# PBS lyase and a nanobody: what does each substitution do?

What stands out on this face of PBS lyase, a protein from Archangiaceae? An arginine on a strand, its positive charge within reach of an aspartate in the nanobody's second loop. Around it lie other polar and charged strand residues, with a greasy patch alongside.

Which molecules are these? The target, possibly one domain of a longer protein, is this chain: MRHSVKRCALSLIALLSWGAASTTLAQVDSRTASLSRQLGQGMEPGARSRAASGLGASDDPEALGPLCEGLKDTSEQVRAAAAQALGVLKEVAGVECLKARKGEPDSAARAAILASLKTLQSLKEQPPRFYVQLVDVKDRTGQLSPEVLRFTEARMRRKLSQMGAMVAPVRENKAAAQGVLRKYGVRGFRLQAEIHDTESGGLQVTMACISYPDQTLLGDVELHAAGAKPEDLLKVLAPRIIEEAADTFEWDT

The starting nanobody is this chain: QVQLVESGGGSVQAGGSLRLSCAASGSTLSRYNMAWFRQAPGKGREGVAVILADPFYADAVKGRFTISQDNAKNTLYLQMNSLKPEDTAMYYCAALRASGRRNPLDNTGSVAYWGQGTQVTVSS

How do they meet? Numbering simply runs along each chain. The arginine is target Arg190, and it forms a salt bridge with binder Asp54. Binder Leu52, Phe56, Asn103 and Pro104 gather on target Leu217, while the first loop runs beside target His196, Asp197 and Glu199. The third loop lies along target Asp220 to Glu222.

How is each effect known? Only by calculation: the structures are modelled, and each verdict comes from comparing predicted interfaces, with nothing measured in a laboratory. Whether any of these designs really binds is unknown.

## Tyr32→Leu

Would swapping the working design, here the starting nanobody, for the Tyr32→Leu variant improve the predicted hit against the target? Tyr32 sits in the first loop and only grazes target His196 and Glu199.

No, the prediction is a large setback, and Tyr32 stays. The model places Leu32 without confidence, so its contacts can't be read. One inference is that leucine, with neither an aromatic ring nor a hydroxyl, suits these polar neighbors poorly.

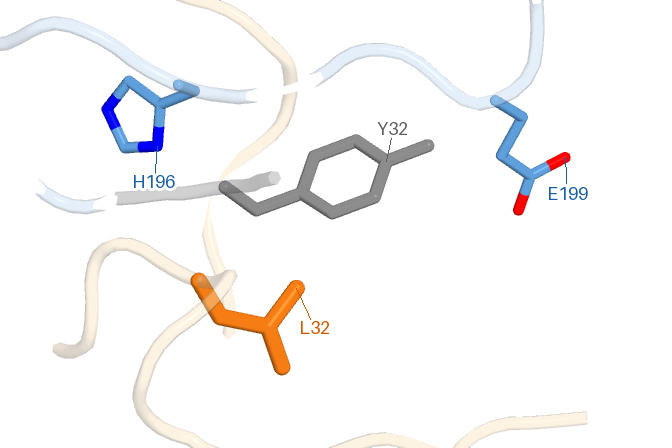
Close-up of Tyr32→Leu, with the old side chain in gray, the new one in orange and target residues His196 and Glu199 in blue. Each close-up shows one of several predicted models, with close polar atoms joined by dashes; only those that persist from model to model count as bonds in the text.

## Arg31→Tyr

Does Arg31→Tyr compromise predicted binding relative to the working design? Arg31, also in the first loop, lies against target Asp197 and Glu199.

No, the variant is predicted to match it, so Arg31 is kept. Tyr31 covers Asp197, Thr198 and Glu199. Binder Arg102 and Asn103 gain hydrogen bonds to target Leu218 and Leu217, while Ser30 and Ala53 each lose one. A broad side chain seems able to fill this spot with or without a charge.

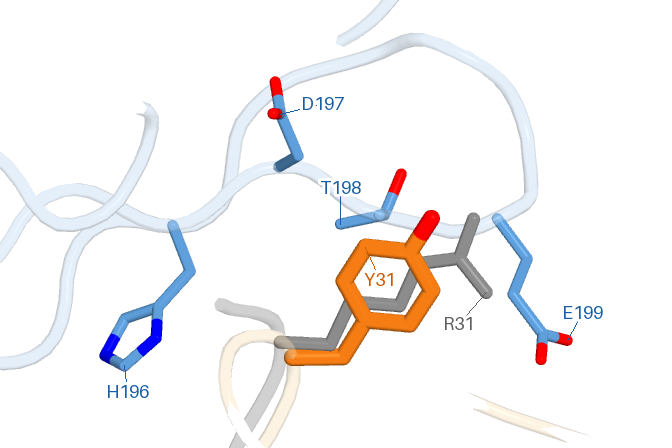
Close-up of Arg31→Tyr beside target residues His196, Asp197, Thr198 and Glu199.

## Ala53→Ile

Does Ala53→Ile leave predicted binding intact? Ala53, in the second loop, rests on target Gln192 and Glu194, and its backbone hydrogen-bonds to Lys138 and Glu194.

Yes, and it is predicted to improve it. Ile53 joins the working design. It now reaches target Val135 and Lys138 as well as Gln192 and Glu194, keeping the backbone bond to Glu194 but not the one to Lys138. The likely reason is size: a larger hydrophobic side chain covers more of the target than alanine's single methyl.

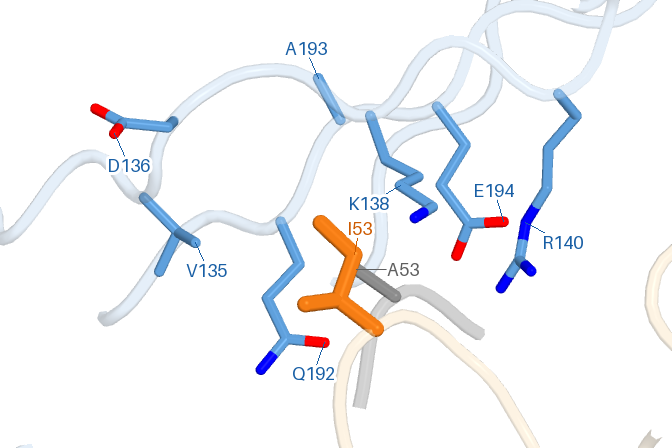
Close-up of Ala53→Ile among target residues Val135, Asp136, Lys138, Arg140, Gln192, Ala193 and Glu194.

## Arg31→Lys + Asp54→Glu

Could one say whether Arg31→Lys + Asp54→Glu turns the working design into a better or a worse binder? In the current model, Arg31 packs against target Asp197, Thr198 and Glu199 and forms salt bridges with both acids. Asp54 pairs with Arg190 and holds Gln192 through backbone and side-chain hydrogen bonds.

A worse binder, by prediction, so both original residues stay. Lys31 makes only glancing contacts and no salt bridge. Glu54 keeps the bridge to Arg190 and the side-chain bond to Gln192, but loses the backbone one. New hydrogen bonds from Tyr32 to target Glu199 and from Ser99 to Asp220 don't make up for this. The thinner contact at position 31 may contribute, though the pair can't be separated.

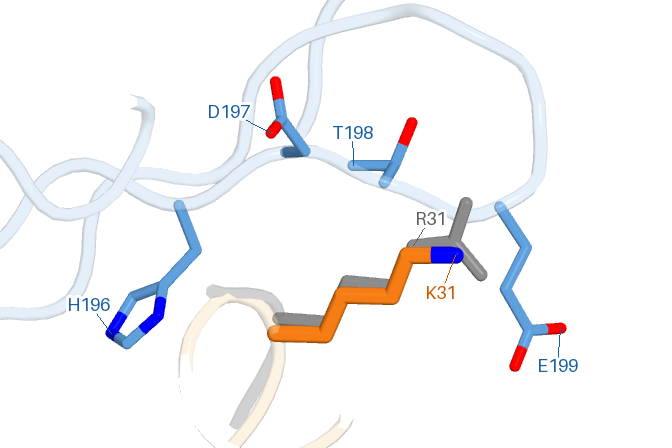
Close-up of Arg31→Lys near target residues His196, Asp197, Thr198 and Glu199.

## Ile53→Thr + Asp54→Glu

Is Ile53→Thr + Asp54→Glu expected to be affinity-enhancing or affinity-reducing? Ile53 covers target Val135, Lys138, Gln192 and Glu194, with a backbone hydrogen bond to Glu194. Asp54 holds Arg190 and Gln192 as before.

It is expected to be reducing, and the working design is unchanged. Thr53 gains a side-chain hydrogen bond to Glu194 but packs only on Gln192. Glu54 again keeps its salt bridge and loses its backbone bond, and contacts from Ser30 and Arg31 to the target weaken too. Threonine's smaller, more polar side chain plausibly gives up useful hydrophobic cover, but Glu54 may share the blame.

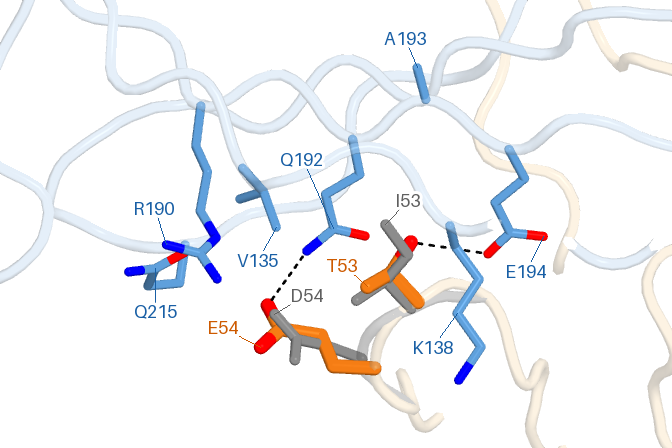
Close-up of Ile53→Thr and Asp54→Glu with target residues Val135, Lys138, Arg190, Gln192, Ala193, Glu194 and Gln215.

## Leu29→Val + Asp54→Asn

If Leu29→Val + Asp54→Asn were the only difference from the working design, would predicted binding remain the same? Leu29 merely skims target Arg140 and His196. Asp54 carries the salt bridge to Arg190 and the bonds to Gln192.

No, it would decrease, and by a large margin in the prediction. Leu29 and Asp54 remain. Asn54 keeps one hydrogen bond to Gln192 and loses the salt bridge. Ser30 and Arg31 also lose contacts with target Asp197. The natural inference is that a neutral residue can't replace the negative charge facing Arg190, although Val29 arrives at the same time.

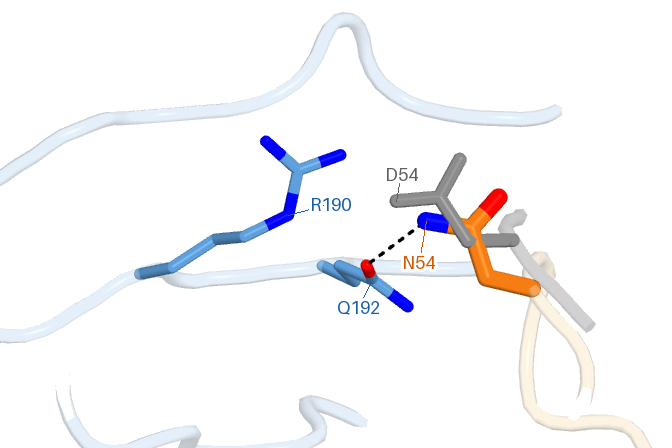
Close-up of Asp54→Asn opposite target residues Arg190 and Gln192.

## Phe56→Met + Ser99→Arg

Would swapping the working design for the Phe56→Met + Ser99→Arg variant improve the predicted hit? Phe56, in the second loop, packs on target Ile210 and Leu217. Ser99, in the third, offers a backbone hydrogen bond to Asp220.

No, it is a severe setback by prediction, and neither substitution is kept. Neither new side chain is placed reliably, so the contacts don't say which of the two does the harm, or how.

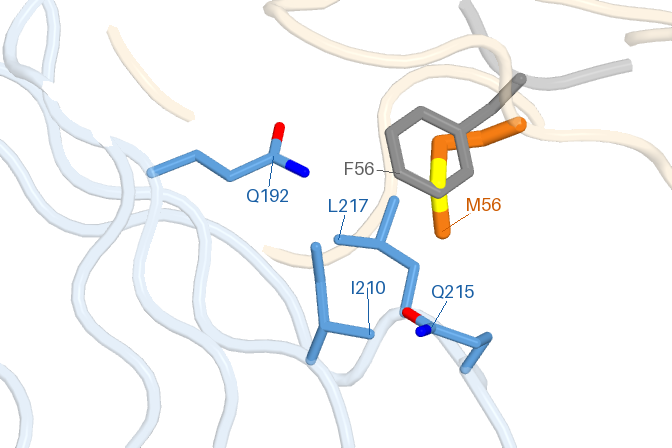
Close-up of Phe56→Met around target residues Gln192, Ile210, Gln215 and Leu217.

## Ser30→His + Ser99→Asp

Does Ser30→His + Ser99→Asp compromise predicted binding relative to the working design? Ser30 hydrogen-bonds to target His196 and Asp197, mostly through its backbone. Ser99 has its backbone bond to Asp220.

Yes, it compromises it heavily in the model, and both serines stay. His30 moves to target Arg140, and Asn33 gives up His196 for Arg140 and Glu194. Asp99 loses the bond to Asp220 and sits close to Glu222. Like charges repel, which is a plausible part of the loss, but the shifted first loop can't be ruled out.

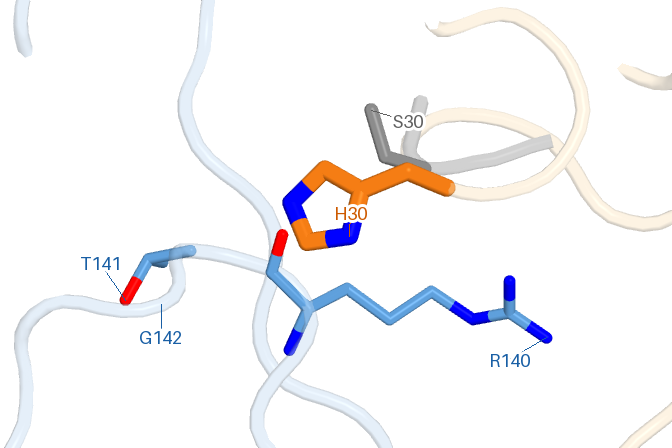
Close-up of Ser30→His, with the old binder laid onto the new pose, near target residues Arg140, Thr141 and Gly142.

## Leu29→Tyr + Arg31→Ser

Does Leu29→Tyr + Arg31→Ser leave predicted binding intact? Leu29 has only slight contact with target Arg140 and His196, while Arg31 packs along Asp197 to Glu199 and bridges both acids.

No, the pair is predicted to impair it, and the working design stands. Tyr29 touches as little as Leu29 did. Ser31 keeps just a hydrogen bond to the backbone of Asp197, and bonds from Ser30 and Asn33 disappear. Serine is probably too small to cover what arginine covers, though Tyr29 can't be cleared.

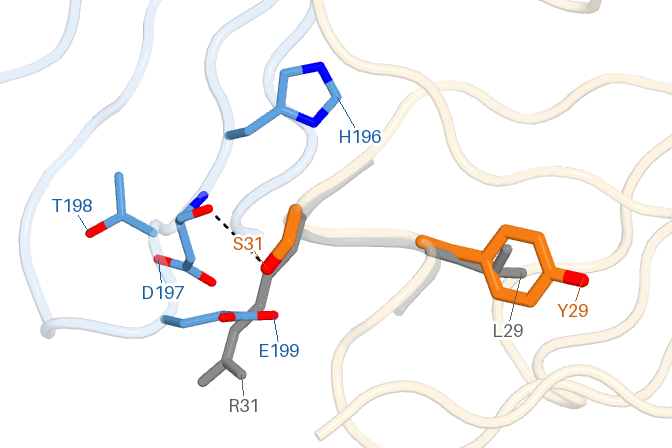
Close-up of Arg31→Ser and Leu29→Tyr beside target residues His196, Asp197, Thr198 and Glu199.

## Ala98→Ser

Does Ala98→Ser make the working design a better or a worse binder? Ala98, at the start of the third loop's contacts, packs on target Asp220, Val221 and Glu222 and makes a backbone hydrogen bond to Glu222.

A worse binder, the model predicts, so Ala98 stays for now. Ser98 makes the very same contacts. Arg31 loses its salt bridge with target Asp197, but that is a distant change, and the contacts don't really explain the result.

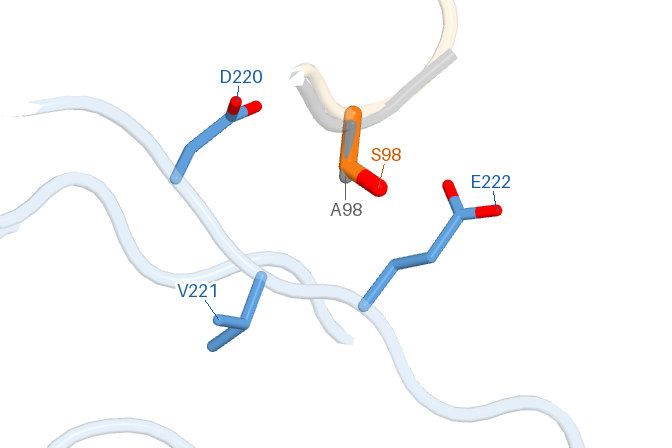
Close-up of Ala98→Ser against target residues Asp220, Val221 and Glu222.

## Arg101→Pro

Is Arg101→Pro expected to be affinity-enhancing or affinity-reducing? Arg101, in the third loop, packs on target Phe249 and Glu250 and forms a salt bridge with Glu250.

It is expected to be enhancing, and Pro101 enters the working design. Pro101 touches only Thr248. Asn33 gains a hydrogen bond to target Glu194, while Arg31 loses its bridge to Asp197. On contacts alone the gain is unexplained, but the bridge to Glu250 appears dispensable.

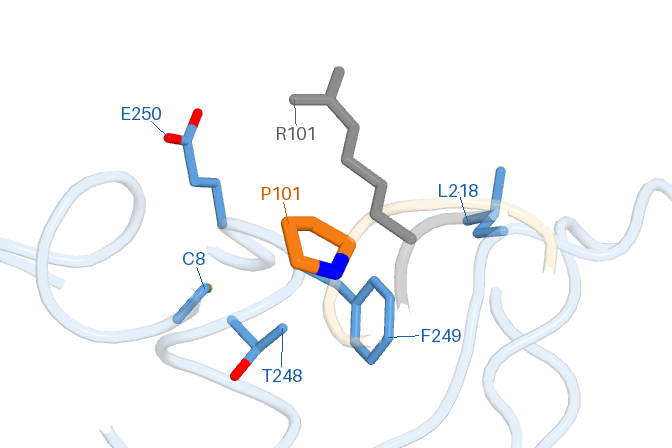
Close-up of Arg101→Pro with target residues Cys8, Leu218, Thr248, Phe249 and Glu250.

## Ser30→Asn

If Ser30→Asn were the only difference from the working design, would predicted binding remain the same? Ser30 now makes backbone hydrogen bonds to target His196 and Asp197.

Yes, it would remain about the same, and Ser30 is retained. Asn30 keeps the bond to Asp197 and loses the one to His196. Swapping one small polar side chain for another seems to matter little where the contacts come from the backbone.

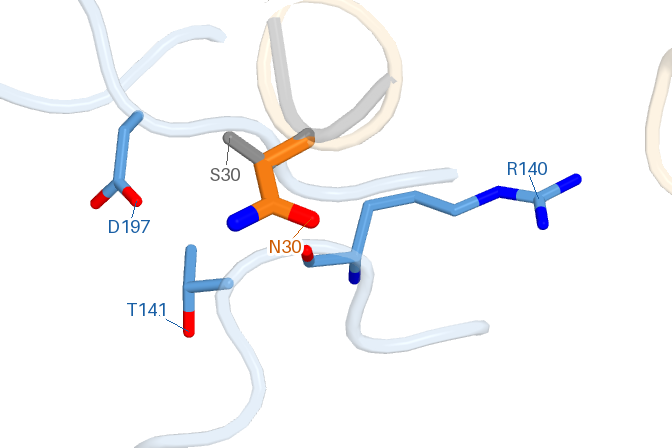
Close-up of Ser30→Asn near target residues Arg140, Thr141 and Asp197.

## Tyr32→His + Ile53→Pro

Would swapping the working design for the Tyr32→His + Ile53→Pro variant improve the predicted hit? Tyr32 brushes target His196 and Glu199. Ile53 spans Val135, Lys138, Gln192 and Glu194 and bonds to Glu194 through its backbone.

No, a setback is predicted, and neither substitution is adopted. His32 touches only His196, and lightly. Pro53 covers just Lys138 and Glu194 and loses the backbone bond, while neighboring Leu52 exchanges its bond to Arg140 for one to Gln192. Reduced hydrophobic cover at position 53 is a reasonable suspect, but His32 is there too.

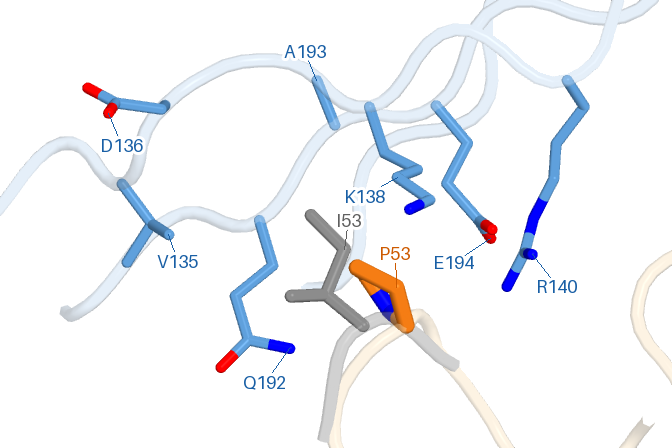
Close-up of Ile53→Pro among target residues Val135, Asp136, Lys138, Arg140, Gln192, Ala193 and Glu194.

## Ile53→Leu

Does Ile53→Leu compromise predicted binding relative to the working design? The same isoleucine is at stake, with its four packing partners and its backbone bond to target Glu194.

Yes, the prediction is a plain loss, so Ile53 stays. Leu53 still packs on Val135, Lys138 and Gln192 and keeps the backbone bond, but no longer packs on Glu194. Asn33 also loses its hydrogen bond to Glu194. Since the two side chains are equally large and similarly greasy, shape is the likelier difference.

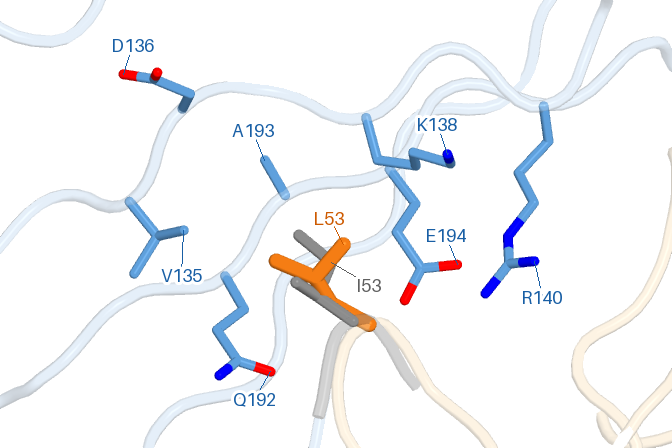
Close-up of Ile53→Leu among target residues Val135, Asp136, Lys138, Arg140, Gln192, Ala193 and Glu194.

## Ser99→Lys

Does Ser99→Lys leave predicted binding intact? Ser99 contributes its backbone hydrogen bond to target Asp220, an acid that might seem to invite a positive charge.

No, it is predicted to impair binding severely, and Ser99 remains. The bond to Asp220 survives, but Lys99 forms no salt bridge there. Ala98 loses its backbone bond to Glu222, and Asn33 its bond to Glu194. The long side chain may simply be too bulky for this close stretch.

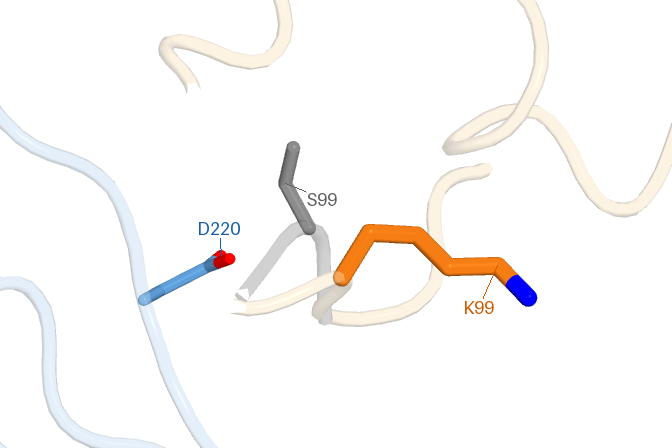
Close-up of Ser99→Lys beside target residue Asp220.

## Leu52→Phe + Ala98→Ser

Does Leu52→Phe + Ala98→Ser turn the working design into a better or a worse binder? Leu52 packs on target Leu217 and makes a backbone hydrogen bond to Arg140. Ala98 keeps its contacts with Asp220, Val221 and Glu222.

A better binder, by prediction, and both substitutions are carried forward. Phe52 keeps the bond to Arg140 and packs on Ala208, Leu217 and Asp220. Ser98 repeats alanine's contacts. Ile53 gains a backbone bond to Gln192, and Arg102 loses one to Leu218. The larger aromatic side chain offers a sensible reason, but this variant alone can't divide the credit.

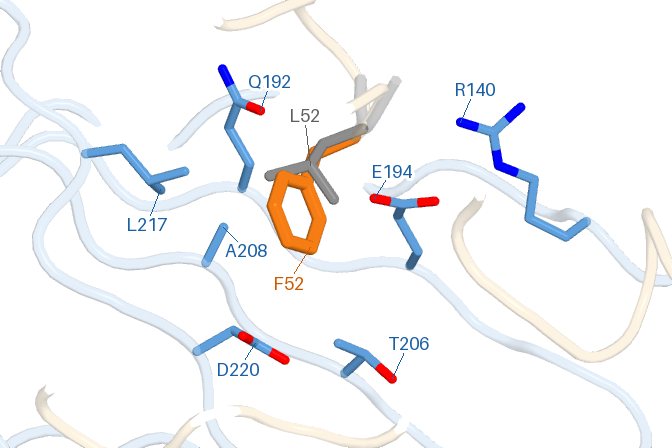
Close-up of Leu52→Phe over target residues Arg140, Gln192, Glu194, Thr206, Ala208, Leu217 and Asp220.

## Ser98→Ala

Is Ser98→Ala, which restores the original residue beside Phe52, expected to be affinity-enhancing or affinity-reducing? Ser98 packs on target Asp220, Val221 and Glu222, with a backbone bond to Glu222.

It is expected to be neither, and Ser98 stays in the working design. Ala98 makes the same contacts, and only Arg31's packing on Thr198 is lost. With either residue predicted to do equally well here, the preceding gain most likely belongs to Phe52.

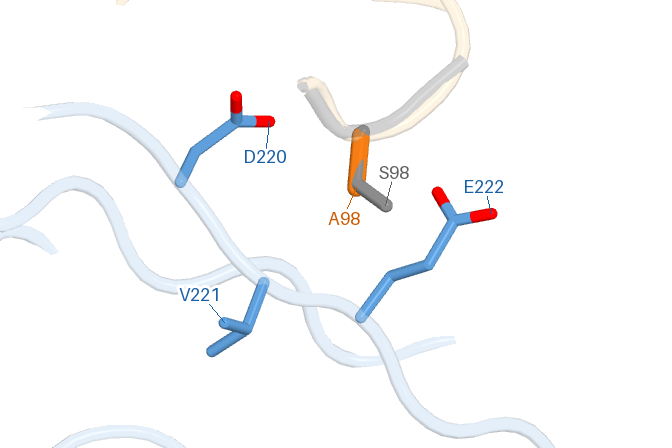
Close-up of Ser98→Ala against target residues Asp220, Val221 and Glu222.

## Which design comes out on top?

The best design carries Leu52→Phe, Ala53→Ile, Ala98→Ser and Arg101→Pro, and is predicted to be far better than the starting nanobody. Its full chain is: QVQLVESGGGSVQAGGSLRLSCAASGSTLSRYNMAWFRQAPGKGREGVAVIFIDPFYADAVKGRFTISQDNAKNTLYLQMNSLKPEDTAMYYCAALRSSGPRNPLDNTGSVAYWGQGTQVTVSS

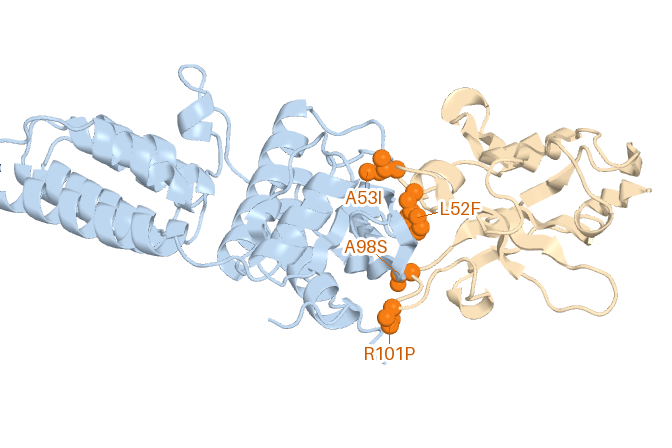
The whole final complex, with the target in pale blue, the binder in pale orange and the side chains that differ from the start as orange spheres.

## What does this target want from a binder?

Where does the interface want hydrophobic cover? The predictions favor isoleucine at 53, over target Val135, Lys138, Gln192 and Glu194. Alanine and leucine are each predicted to do less well there, as are threonine and proline in paired variants. At 52 they favor phenylalanine, across Ala208 and Leu217. Phe56 is worth keeping on Ile210 and Leu217, though its one replacement was tried alongside a change at 99.

Where does charge matter? Asp54 faces target Arg190. Asparagine there goes with a large predicted loss and glutamate with plain ones, always in company with another substitution. At 31, beside Asp197 and Glu199, breadth seems to count: tyrosine matches arginine, while lysine and serine fall short in paired variants.

Where is restraint best? Keep serine at 99, next to Asp220 and Glu222: lysine is predicted to be very costly by itself, and arginine and aspartate fare badly in pairs. Keep Tyr32, since leucine alone brings a large predicted loss. At 30, serine and asparagine look interchangeable, while histidine appears only in a failing pair.

What remains open? Proline is favored over arginine at 101, for reasons the contacts don't show. Serine at 98 is predicted to cost something beside Leu52 and Arg101, yet nothing beside Phe52 and Pro101, so a substitution is best judged in the design that will carry it.